Tuning an antibody against the toxin HicA

The starting design is an antibody Fv that lays its heavy-chain CDR-H3 loop across a strand and a helix of the toxin HicA, from Bacillota. Its light chain covers the neighboring strands and loops.

Target: MSQWAKLLARIHNNPKTVTFDELDNILQRAGYERRQPRSGSSHYVYTKGTRILTVPKHSPYVKESYVKAALRVLEEEGNES

Starting design: VH: EVQLVQSGAEVKKPGASVKVSCKASGYTFTDYYIHWVRQAPGQGLEWIGYIDADDGETTYRRKFQGRVTMTADTSTSTVYMELSSLRSEDTAVYYCARTDNPLLPLGGFAYWGQGTLVTVSS VL: DVQVTQSPSSLSASVGDRVTITCRSSQSIDDGDGYITLSWYLHKPGKAPQLLIYETKRLDSGVPDRFSGSGSGTDFTLTISSLQPEDFATYYCQQSDITSITFGQGTKVEIK

At the center, heavy-chain L103 nestles among HicA's L53, Y66, A69 and A70 and pairs its backbone with that of T54. Salt bridges flank it, including heavy-chain D31 to HicA's K63 and light-chain E55 to HicA's R51. Numbering runs sequentially along each chain.

All structures and mutation effects here are computed, not measured. Each candidate is built on and compared with the best design so far, called the template.

The first candidate carries heavy-chain L104→K, and the modelled interaction gets stronger. Lysine keeps leucine's contact with HicA's L53, although its charge lands near the similarly charged R51. The benefit may be indirect, since light-chain E55 and R58 gain hydrogen bonds to HicA's T50. K104 joins the template.

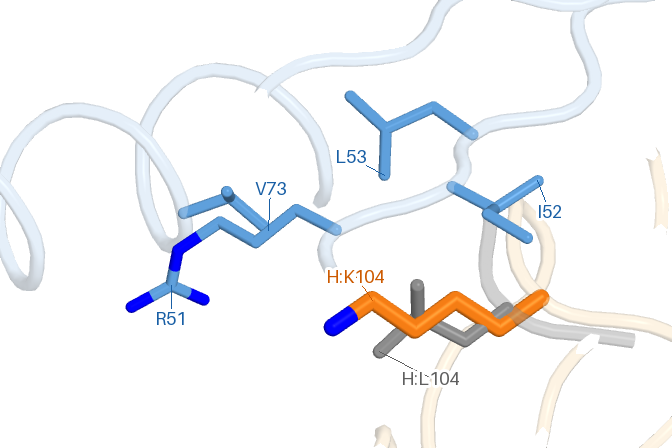
Heavy-chain L104→K, with the old side chain in gray, the new one in orange, and HicA's R51, I52, L53 and V73 in blue. Dashes in these pictures mark polar contacts in a single prediction; a bond that most other predictions lack is treated as absent in the text.

Pairing heavy-chain L103→Y with light-chain D33→P is predicted to impair binding severely. In the template, L103 fills a largely hydrophobic pocket and D33 forms a salt bridge with HicA's R35. The candidate cannot be placed reliably. Tyrosine may be too bulky and proline removes a charge, so either could be responsible.

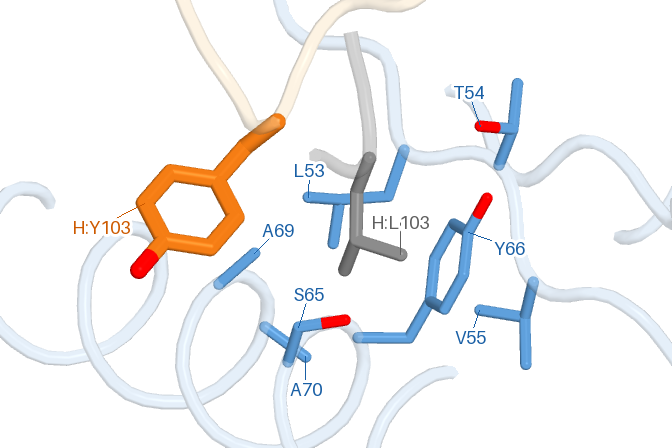
Heavy-chain L103→Y among HicA's L53, V55, Y66, A69 and A70.

Light-chain E55→S, in CDR-L2, is expected to reduce affinity sharply. The glutamate pairs with HicA's R51 and makes hydrogen bonds to T50 and the backbone of I52. Short, neutral serine probably cannot maintain that network, and no dependable binding mode emerges.

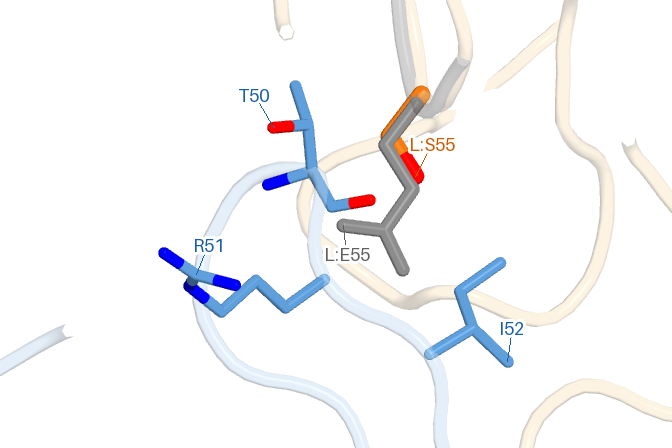
Light-chain E55→S laid onto the template's pose, with HicA's T50, R51 and I52.

With light-chain T37→W, in CDR-L1, the modelled interaction gets weaker. Tryptophan rests against HicA's I52, which threonine only grazes, but light-chain E55 loses its backbone hydrogen bond to HicA's T50. The large ring may disturb the fit nearby.

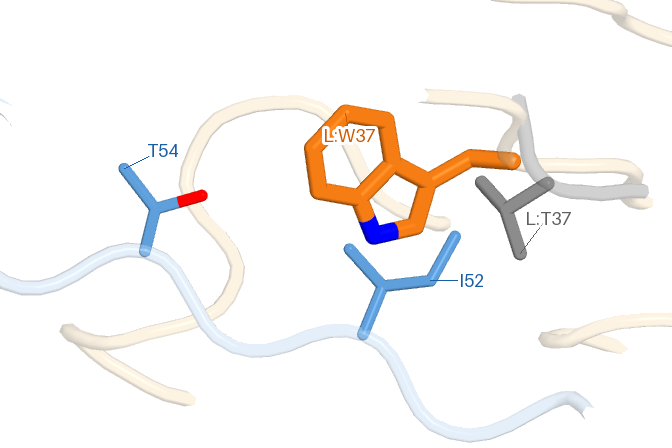
Light-chain T37→W beside HicA's I52 and T54.

Combining heavy-chain L106→Y with light-chain I36→F and K57→D is predicted to be strongly beneficial. Y106 leans on HicA's T54, where leucine had no lasting contact, while F36 gives up a faint touch on I52. K57 only brushed HicA's T50, but D57 forms a salt bridge with R51. Replacing a positive charge with a negative one near arginine plausibly helps, though no mutation is tested alone. All three enter the template.

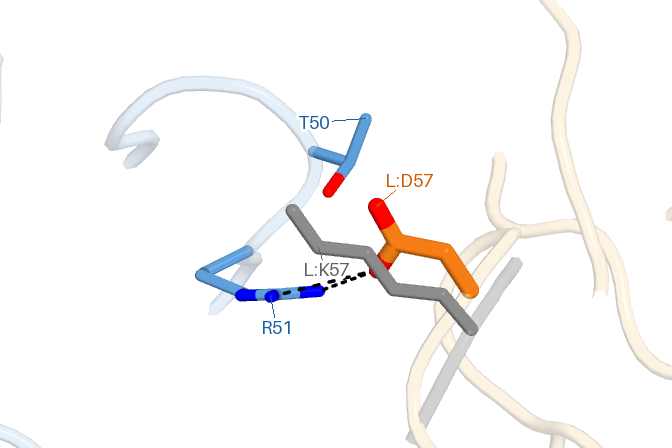
Light-chain K57→D beside HicA's T50 and R51.

Heavy-chain L106's replacement changes again in the next candidate, Y106→N, alongside light-chain T37→W and R58→H, and the modelled interaction gets far weaker. The ring against HicA's T54 disappears, as does the arginine bridging to E77 and E80, and W37 was already unfavorable alone. The resulting structure is too uncertain to apportion blame.

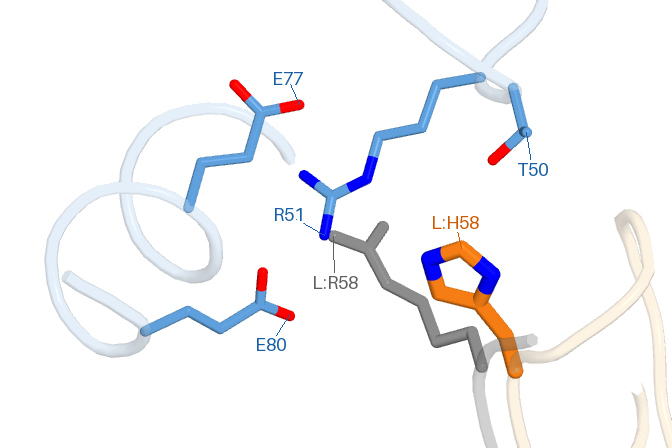
Light-chain R58→H with HicA's T50, R51, E77 and E80.

Heavy-chain L103→Y and K104→I, together with light-chain R58→D, are predicted to be highly deleterious. Both heavy-chain positions touch HicA's L53 in the template, while R58 pairs with E77 and E80. The new contacts are uncertain, but crowding in the pocket and repulsion between acids are both plausible.

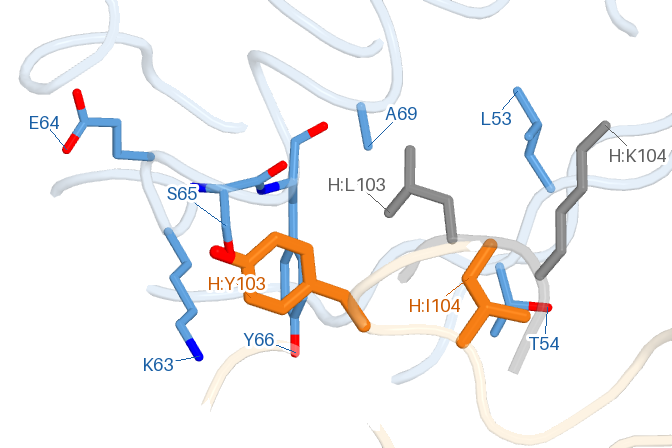
Heavy-chain L103→Y and K104→I laid onto the template's pose, near HicA's L53, T54, Y66 and A69.

A candidate with heavy-chain N101→T and light-chain D57→S is expected to reduce affinity greatly. N101 only skims the HicA helix at A69, R72 and V73, whereas D57 pairs with R51. Losing that charge could matter, as could a branched residue in CDR-H3, but there is no trustworthy complex to settle it.

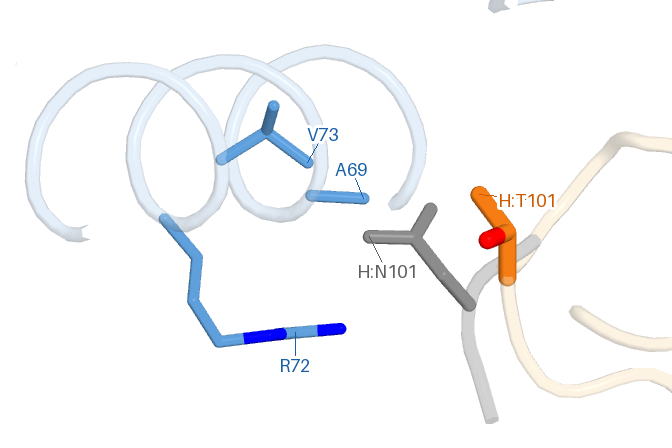
Heavy-chain N101→T laid onto the template's pose, with HicA's A69, R72 and V73.

Heavy-chain G107→I with light-chain F36→L is predicted to improve binding. Neither old residue has a steady partner. Now I107 sits against HicA's I52 and L36 touches it lightly, while heavy-chain K104 and light-chain E55 gain hydrogen bonds to its backbone. Enclosing this hydrophobic residue seems to outweigh the lost contact between heavy-chain Y106 and HicA's T54. Both mutations carry forward.

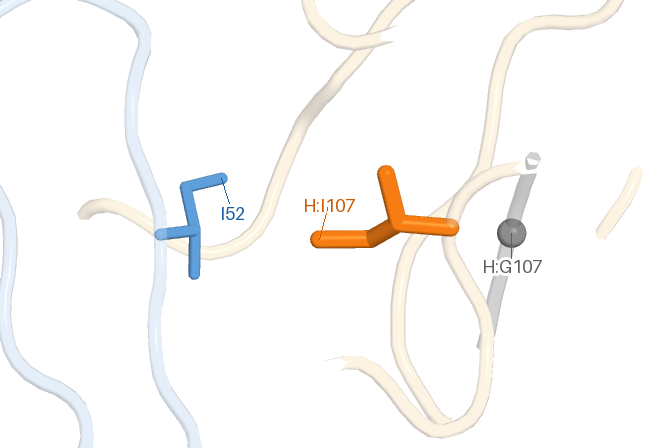
Heavy-chain G107→I beside HicA's I52.

Light-chain D57→E is predicted to be neutral. The longer acid trades the salt bridge with HicA's R51 for a hydrogen bond to T50. Light-chain R58 also gains a bond to T50 and loses its bridge to E80. These exchanges apparently cancel, and the template keeps D57.

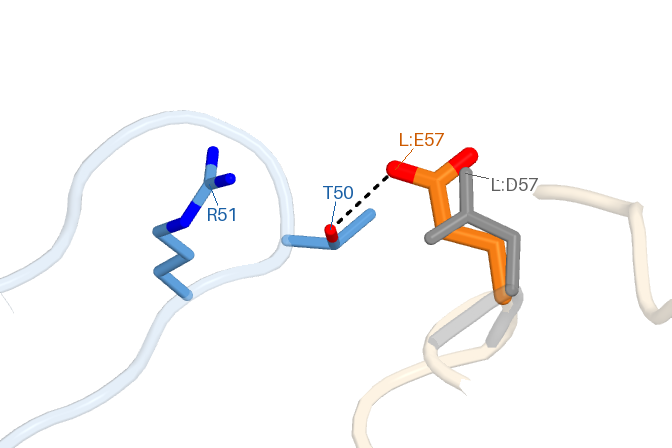
Light-chain D57→E beside HicA's T50 and R51.

With light-chain R58→W, the modelled interaction gets weaker. Tryptophan spreads across HicA's R51, E76, E77 and E80 and removes a like-charge pairing with R51, but sacrifices the salt bridge to E80. This acidic patch seems to prefer a positive partner to a broad ring.

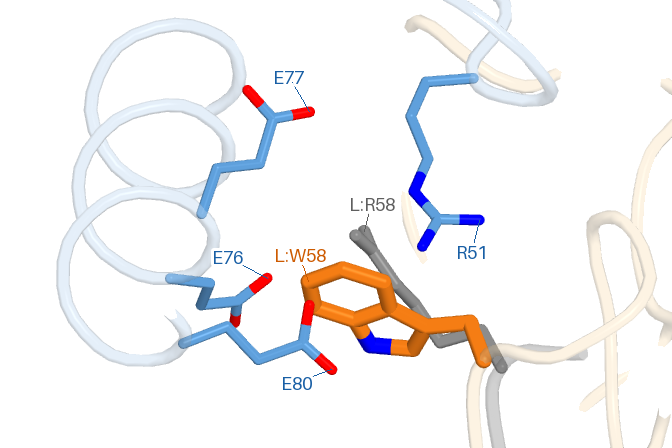
Light-chain R58→W with HicA's R51, E76, E77 and E80.

Heavy-chain N101→L and L103→W, plus light-chain D57→Y, are predicted to impair binding drastically. A light helix contact, the central pocket and the bridge to HicA's R51 are all altered at once, and the antibody finds no convincing placement. Tryptophan may overfill the pocket, though its effect is not isolated.

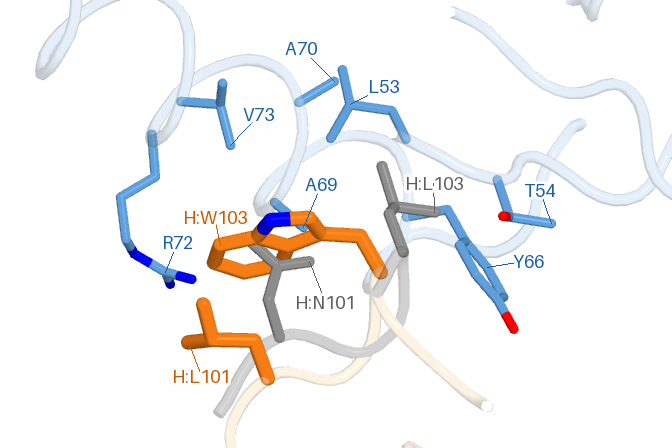
Heavy-chain L103→W and N101→L with HicA's L53, Y66, A69, R72 and V73.

Heavy-chain D31→Q, in CDR-H1, is expected to reduce affinity. Aspartate makes a salt bridge with HicA's K63 and a hydrogen bond to S65, whereas glutamine merely rests on S65. Heavy-chain T30 also loses its backbone hydrogen bond to K63, suggesting that the acid holds this lysine in place.

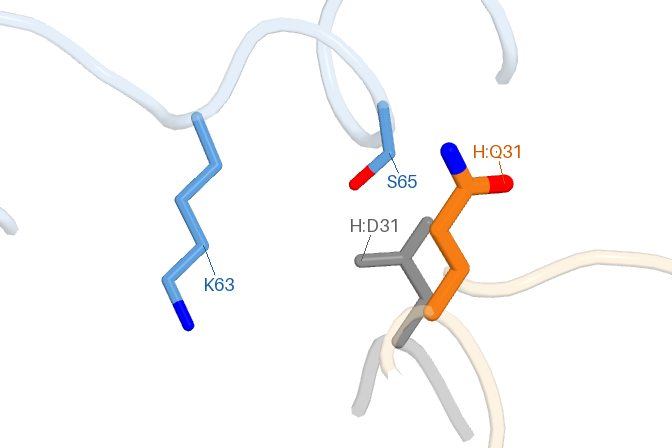
Heavy-chain D31→Q beside HicA's K63 and S65.

Heavy-chain N101→S with light-chain G34→N and L38→I is predicted to be deleterious. Positions 101 and 34 shed faint contacts, and position 38 has no steady partner either way. Heavy-chain L103 loses touch with HicA's V55 and heavy-chain D31 loses its hydrogen bond to S65, yet light-chain D30 gains a bridge to R35. These mixed changes offer no clear explanation.

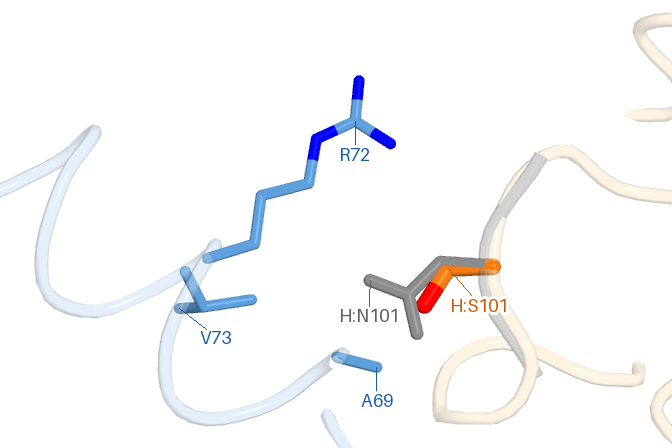
Heavy-chain N101→S beside HicA's A69, R72 and V73.

With heavy-chain D31→R and N101→L, plus light-chain Y35→R, the modelled interaction gets much weaker. In the template, D31 pairs with HicA's K63 and Y35 lies against R38 and V45. Both new arginines would face positive charges, so repulsion is a reasonable guess, although the candidate's pose is unresolved.

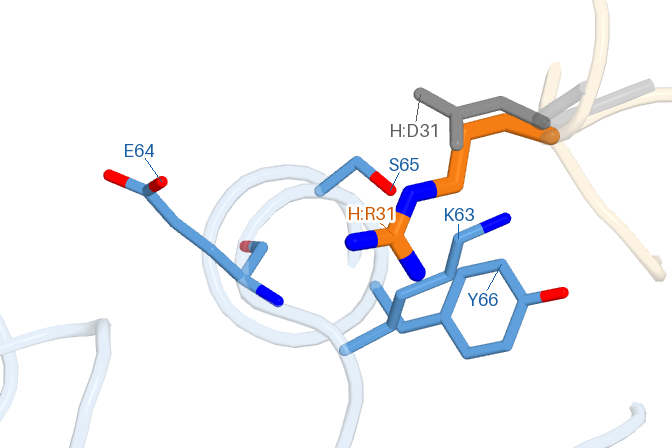
Heavy-chain D31→R laid onto the template's pose, with HicA's K63, E64, S65 and Y66.

The best design carries heavy-chain L104→K, L106→Y and G107→I, with light-chain I36→L and K57→D. Its modelled interaction is far stronger than the starting design's, and its interface is predicted with confidence.

Final design: VH: EVQLVQSGAEVKKPGASVKVSCKASGYTFTDYYIHWVRQAPGQGLEWIGYIDADDGETTYRRKFQGRVTMTADTSTSTVYMELSSLRSEDTAVYYCARTDNPLKPYIGFAYWGQGTLVTVSS VL: DVQVTQSPSSLSASVGDRVTITCRSSQSIDDGDGYLTLSWYLHKPGKAPQLLIYETDRLDSGVPDRFSGSGSGTDFTLTISSLQPEDFATYYCQQSDITSITFGQGTKVEIK

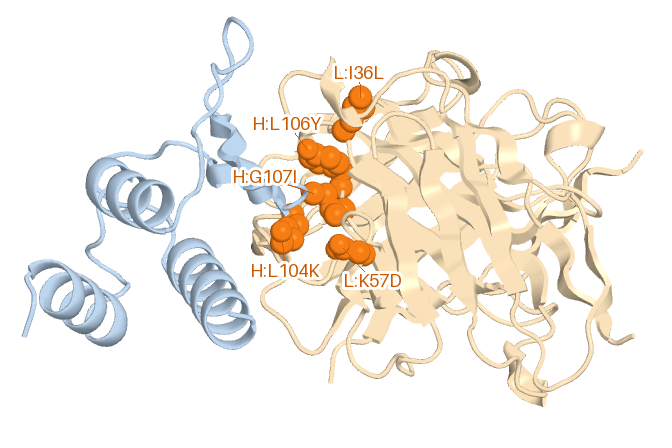
The final complex, with HicA in pale blue, the antibody in pale orange and side chains that differ from the start as orange spheres.

The predictions favor a binder that grips HicA's strand from R51 to V55 and the helix beside it. Heavy-chain L103 occupies the pocket between them, K104 combines packing with a bond to the strand's backbone, and I107 supplies an aliphatic partner for HicA's I52. Around that core they favor complementary charges: heavy-chain D31 for K63, light-chain E55 for R51 and light-chain R58 for E80, with either acid acceptable at light-chain 57.

They argue against neutralizing those three charged anchors or putting tryptophan at light-chain 37. Aromatics at heavy-chain 103 and replacements for heavy-chain N101 also look risky, although these appear only alongside other mutations. On this surface, extra contact is not predicted to pay when it comes from a tryptophan that costs a hydrogen bond or salt bridge.